# Designing a minibinder for a GST N-terminal domain

The target was a GST N-terminal domain-containing protein from Saccharomycetales.

Target sequence: MSQGTLYIIPEYPRGSFPAALAKYLNLDVQVDYISECREEFEAKFPLKKIPAFAGKNGFKLTEVIAISYYCMFLPSFF

Starting binder: GRSFEEIIRILDIVFDEWEREMRRNKDAEPLPGDYDPERELREFARMYLFMRRFLRRMERIARRYGLSPAEAAARFLA

This is the structural model for those sequences.
């Protein structure tokens, strides 16, 4: 079961860093590019800020530093 | 779980590799607006240093209250 979806613009450093971190840690996190899912992203995040993480049960997190810390500690929450 | 030393080491490894990849991609297509990839990379590197300092603060608090790294992170990410 996926832990959630990380929405990024891959060329933007604030987005690509947490995606690289999740990949290095081999986390079960789906990484989606907002150019390919804009309607879905904007429905979940009306302020349209990236990077953005949407988890289970409506959990939402923005800000690159917060998302990066969440990635580092995600296995501990589950 | 991971110690704070391991967390910082992982973050540094990922940052190093990610920074090299971002710098190799110097000809990335510009995003709309006044996006400047080199400025954004420099600003993120500065944010990365603050992220490392914040981890050291979390470590000090974890020692003070007898918390694991994951418990300390849950306290700060709530």
């Amino acid at each position: 079961m996926s832990q959630g979806t990380l929405y990024i613009i891959p060329e933007y450093p604030r987005g690509s860093f947490p995606a690289a971190l999740a990949k290095y840690l081999n986390l079960d996190v789906q990484v989606d590019y907002i150019s390919e899912c804009r309607e879905e992203f904007e429905a979940k995040f009306p302020l349209k800020k990236i990077p953005a993480f949407a988890g289970k049960n409506g959990f939402k997190l923005t800000e690159v530093i917060a998302i990066s810390y969440y990635c580092m500690f995600l296995p501990s929450f589950f | 779980g991971r110690s704070f030393e391991e967390i910082i080491r992982i973050l540094d490894i990922v940052f190093d590799e990610w920074e090299r990849e971002m710098r190799r991609n110097k000809d990335a297509e510009p995003l709309p607006g006044d996006y400047d990839p080199e400025r954004e990379l420099r600003e993120f590197a500065r944010m990365y240093l603050f992220m490392r300092r914040f981890l050291r603060r979390m470590e000090r608090i974890a020692r003070r209250y007898g918390l694991s790294p994951a418990e300390a992170a849950a306290r700060f990410l709530a």

All structures and effects here were computed, with each outcome drawn from a comparison of predicted interfaces rather than from a measurement.

## The helical face and its flanking arginine

The first mutant combined L55V in the binder's second helix with L77H in its third, and predicted binding was about unchanged from the start. Both leucines had rested on target Y69. The valine met target F73 instead, while the histidine found no steady partner. Neither substitution was kept.

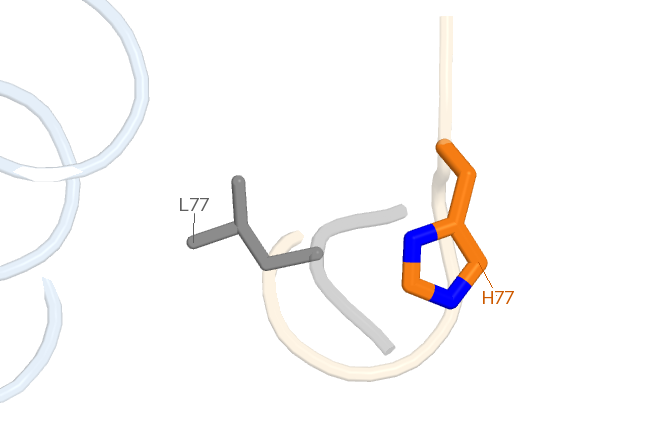
Binder L77H, with the old side chain in gray and the new in orange; target residues, blue in these close-ups, are too distant to appear here. The close-ups each come from a single predicted structure, whose polar contacts are dashed; the discussion ignores those that don't recur across predictions.

L11N, in the first helix, was predicted to weaken binding. The leucine had lain against target F17, L21 and M72, whereas asparagine reached only M72. A small polar amide probably made a poor match for this hydrophobic patch.

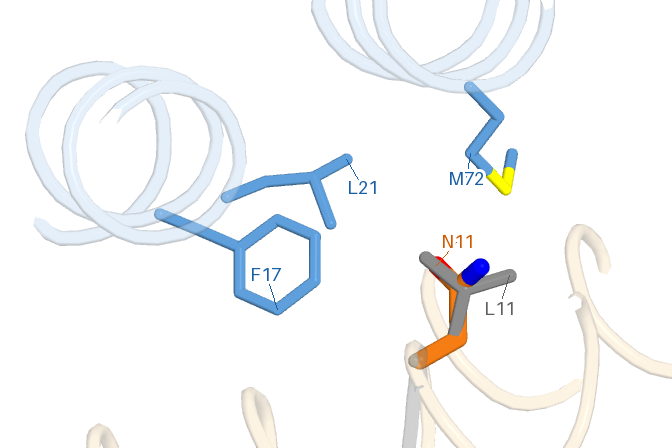
Binder L11N with target F17, L21 and M72.

Pairing L11F with A73M, in the third helix, had a neutral predicted effect. Phenylalanine kept the leucine's partners and added target S68 and Y69. Methionine touched target F73, as alanine had, and binder L77 came away from target Y69. The starting binder remained the best design so far.

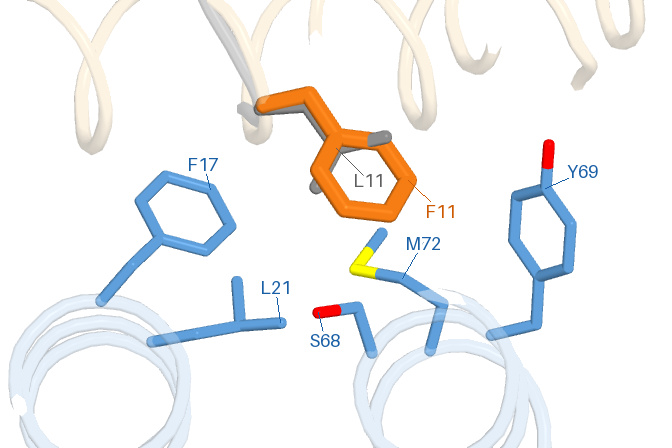
Binder L11F with target F17, L21, S68, Y69 and M72.

For V14I in the first helix together with E40K in the second, the predicted effect was negative. Valine had fitted among target F17, A20, L21 and Y24, but the larger isoleucine retained only L21 and Y24. Lysine gave up the glutamate's salt bridge to target R14 and put a like charge in its place. Either substitution could have been responsible.

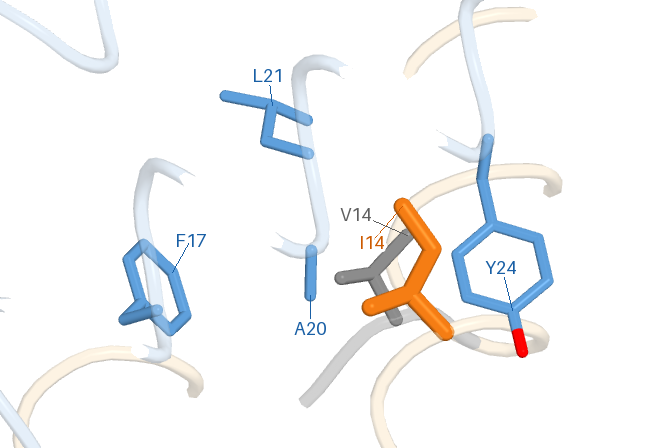
Binder V14I with target F17, A20, L21 and Y24.

E43D, in the second helix, left predicted binding much as it was. The shorter acid lost the salt bridge to target R14, while binder F4, L55 and P69 picked up contact with target F73. That bridge seemed dispensable, or at least replaceable, but the substitution was not carried forward.

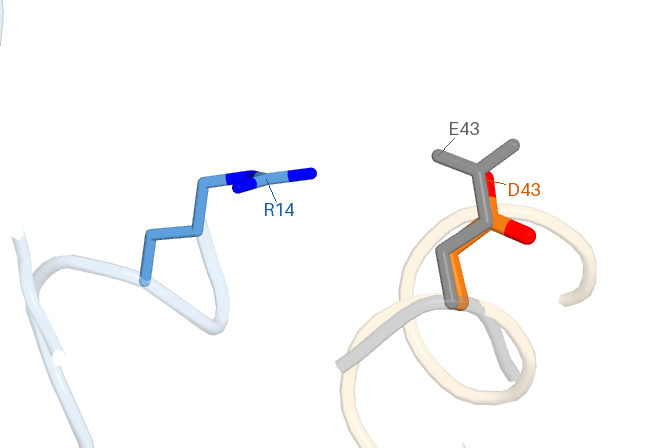
Binder E43D with target R14.

The second-helix mutant carrying F44H and Y48R also had a neutral predicted effect. F44 had packed against target P13, R14, F17 and V64, yet histidine only grazed P13 and F17, and arginine lost the tyrosine's hold on F17. Binder M47 took up contact with target F17, but the contacts did not fully explain this tolerance. The pair was set aside.

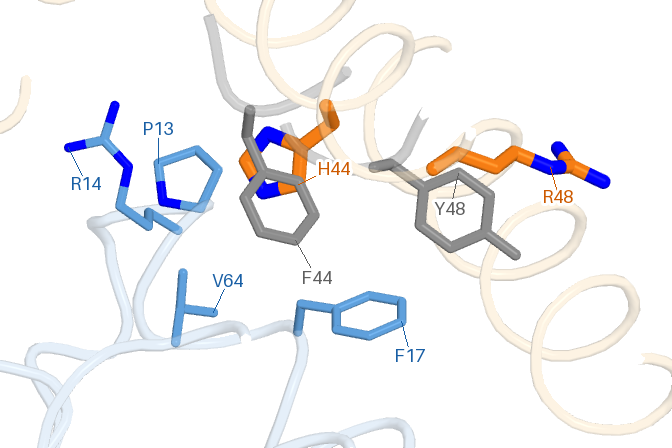
Binder F44H and Y48R with target P13, R14, F17 and V64.

## Along the binder's first helix and across to its neighbors

W18V, in the first helix, was predicted to strengthen binding. Tryptophan had covered target P13, S16 and F17 and hydrogen-bonded to S16. Valine lost the bond but touched the same residues, and binder L55 gained target F73, although F15 and F44 shed some packing. A compact side chain may have let the helix settle more comfortably. This mutant became the best design so far.

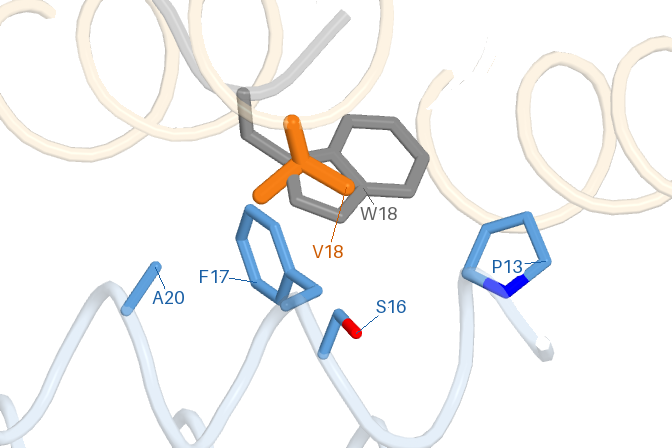
Binder W18V with target P13, S16, F17 and A20.

On that background, I7K made no clear difference to predicted binding and was not kept. Like the isoleucine, this first-helix lysine lay against target M72 and F73, and it added a hydrogen bond to the M72 backbone. Its long hydrocarbon stem could plausibly stand in for a hydrophobic side chain.

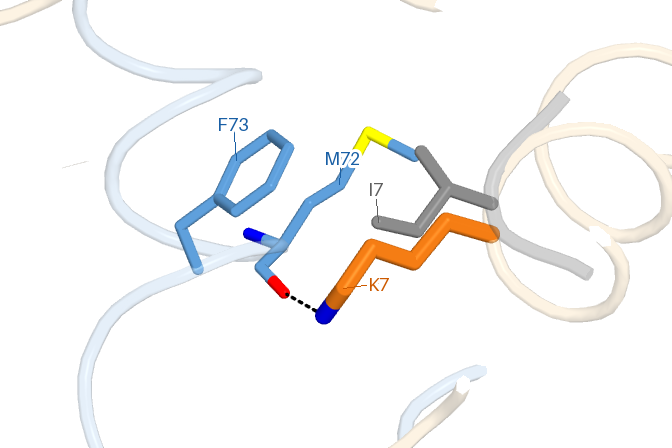
Binder I7K with target M72 and F73.

Together, R2N near the N-terminus and F44W were predicted to diminish binding. Arginine had only brushed target L25 and M72, and asparagine brushed L25. Tryptophan extended the phenylalanine's packing on target P13 and F17 to R14 and V64, but binder M51 lost its backbone hydrogen bond to target Y69. The larger ring may have shifted the helix, though its effect was not isolated.

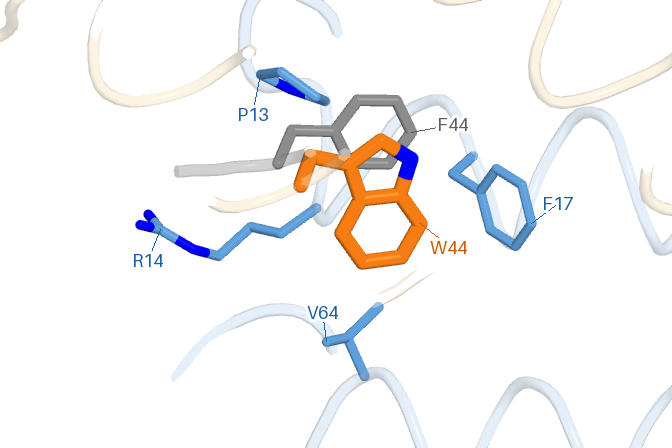
Binder F44W with target P13, R14, F17 and V64.

The predicted effect of A70V, in the third helix, was neutral. Alanine had no steady partner and valine scarcely reached target S76, so the added bulk probably buried little surface. Alanine stayed.

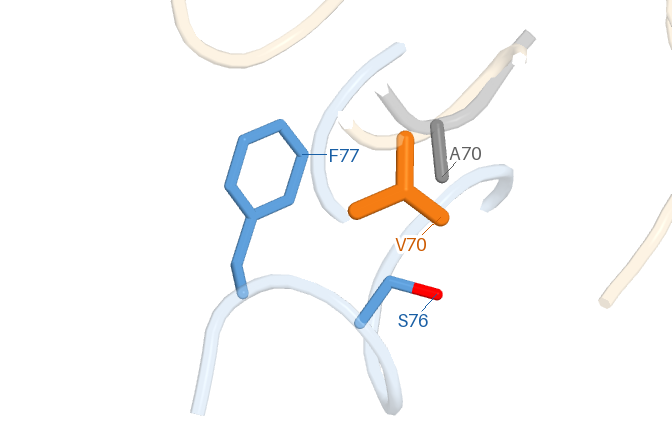
Binder A70V with target S76 and F77.

E19M in the first helix, combined with F54V in the second, was predicted to boost binding. Neither residue at position 19 made steady contact with the target. Valine packed on target Y69 as phenylalanine had, and binder F44 regained target R14. These small contact changes left the cause unclear, and neither substitution could be credited alone. Both entered the best design so far.

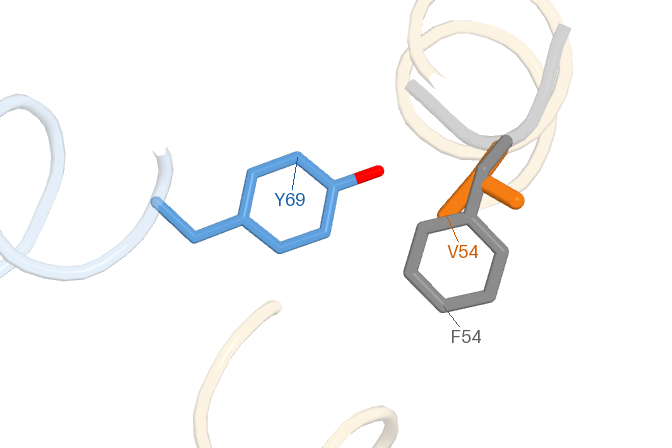
Binder F54V with target Y69.

M22L, in the first helix, left predicted binding about level with that design. Leucine kept the methionine's contact with target P13 and added E11. Either hydrophobic side chain seemed adequate beside the proline, and methionine was retained.

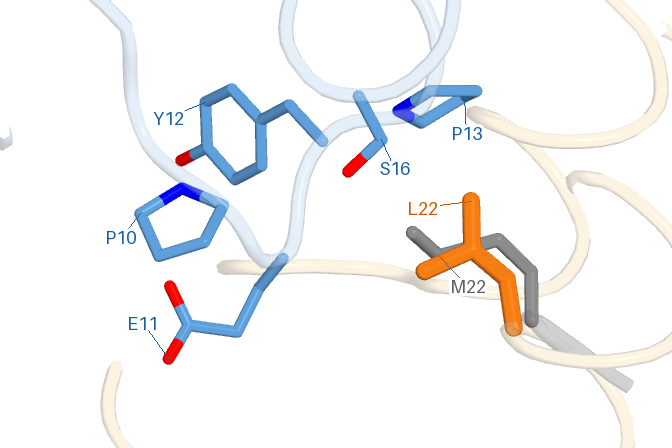
Binder M22L with target P10, E11, Y12, P13 and S16.

R9G likewise had no clear predicted effect and was dropped. The arginine, in the first helix, had only skimmed target Y24, so glycine removed little from the interface.

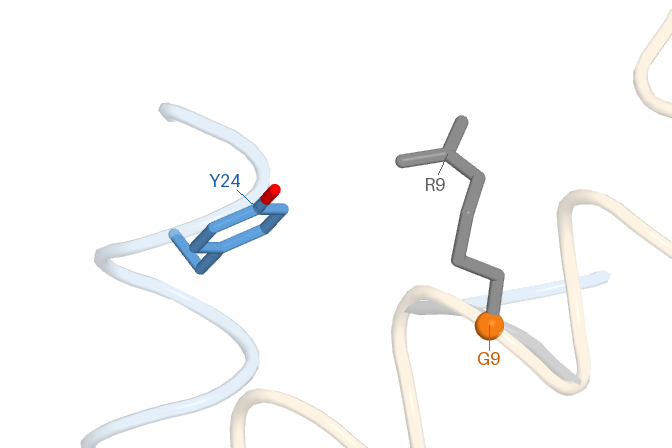
Binder R9G with target Y24.

L11F, now tried alone, was predicted to strengthen binding. The ring again kept target F17, L21 and M72 while reaching S68 and Y69, although binder I13 lost target Y24. It probably filled the hydrophobic patch more completely than leucine. Its earlier neutral result could have reflected the accompanying A73M or the different background. F11 joined V18, M19 and V54 in the best design so far.

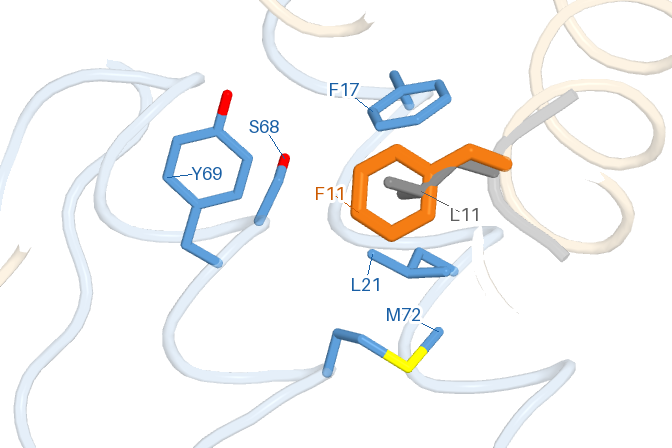
Binder L11F with target F17, L21, S68, Y69 and M72.

## The binder's second helix

For R20G with L55M, the predicted effect was negative. Position 20, in the first helix, had no steady target contact before or after, and methionine packed on target Y69 and F73 just as leucine had. The contacts offered no explanation. Glycine can destabilize a helix and methionine is more flexible than leucine, so either might have carried a cost.

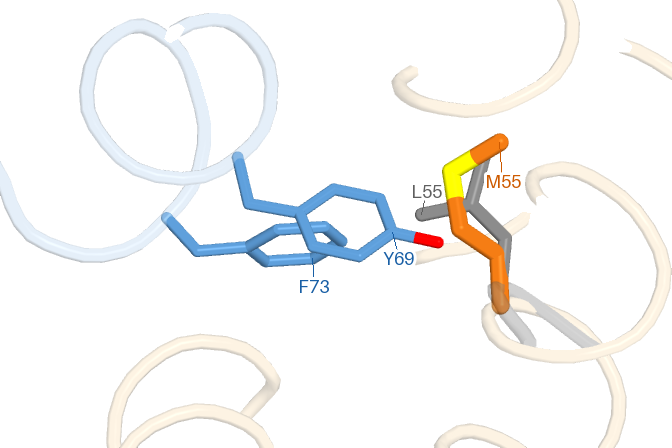
Binder L55M with target Y69 and F73.

The mutant with F44M and A73M was predicted to weaken binding greatly. M44 still met the phenylalanine's partners, target P13, R14 and F17. Binder M73 added target Y69 to the alanine's contact with target F73, while binder M58 and L77 both lost that tyrosine. The longer side chain at position 73 may have crowded them out.

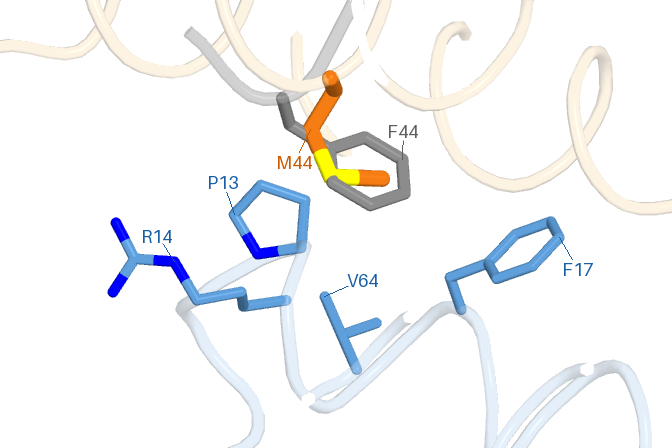
Binder F44M with target P13, R14, F17 and V64.

F44M alone was predicted to diminish binding, though less severely. Methionine held target P13 and F17 but lost R14, and binder F11 slipped off target L21 and S68. A flexible chain may have supported the pose less well than a flat ring. The milder loss suggested that A73M had added to the cost in the previous mutant.

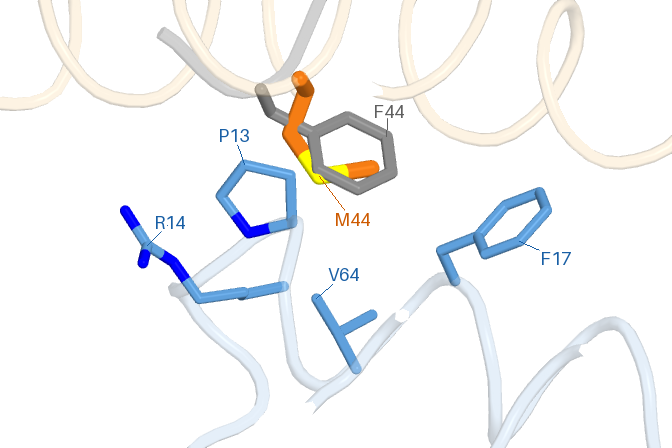
Binder F44M with target P13, R14, F17 and V64.

Combining E29L, in the loop after the first helix, with F44M also had a negative predicted effect. Leucine removed a negative charge close to target E11 but made no steady contact itself. M44 again lacked target R14, and binder F11 again lost target L21 and S68. Relieving the repulsion was apparently not enough to offset F44M.

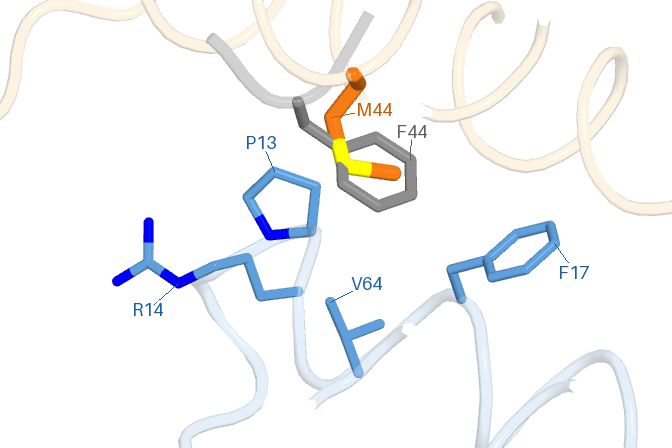
Binder F44M with target P13, R14, F17 and V64.

## The whole interface

The best design overall carried L11F, W18V, E19M and F54V. It was predicted to bind far more strongly than the starting design, and its modelled interface was a confident one.

Final binder: GRSFEEIIRIFDIVFDEVMREMRRNKDAEPLPGDYDPERELREFARMYLFMRRVLRRMERIARRYGLSPAEAAARFLA

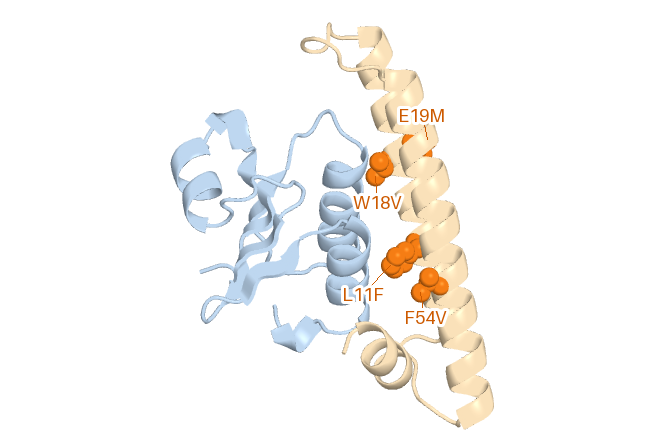
The final complex, with the target in pale blue, the binder in pale orange and the side chains that differ from the start as orange spheres.

The predictions favored a largely hydrophobic surface covering target P13, F17, L21, Y24, Y69, M72 and F73. On the binder's first helix, I7, I10, F11, V14 and V18 carried much of that surface. Position 11 did best with an aromatic ring reaching from target F17 to Y69. At position 18, compact valine was preferred to tryptophan, even at the price of a hydrogen bond.

On the second helix, the predictions favored keeping F44 against target P13, R14 and F17, although histidine was tolerated alongside Y48R in the starting design. Binder M51, V54, L55 and M58 supplied nonpolar packing around target Y69, helped by L77 from the third helix. The support for V54 came only in combination with M19. Binder Y35 and M51 added hydrogen bonds to target E11 and Y69, whereas the salt bridge from binder E43 appeared optional.

The predictions argued against asparagine at binder position 11, methionine at 44 and, at least alongside M44, methionine at 73. The pairs V14I with E40K, R2N with F44W, and R20G with L55M were also disfavored, without a clear culprit in any of them. Overall, the predictions favored side chains sized to their sites, and extra contacts helped little when packing was lost elsewhere.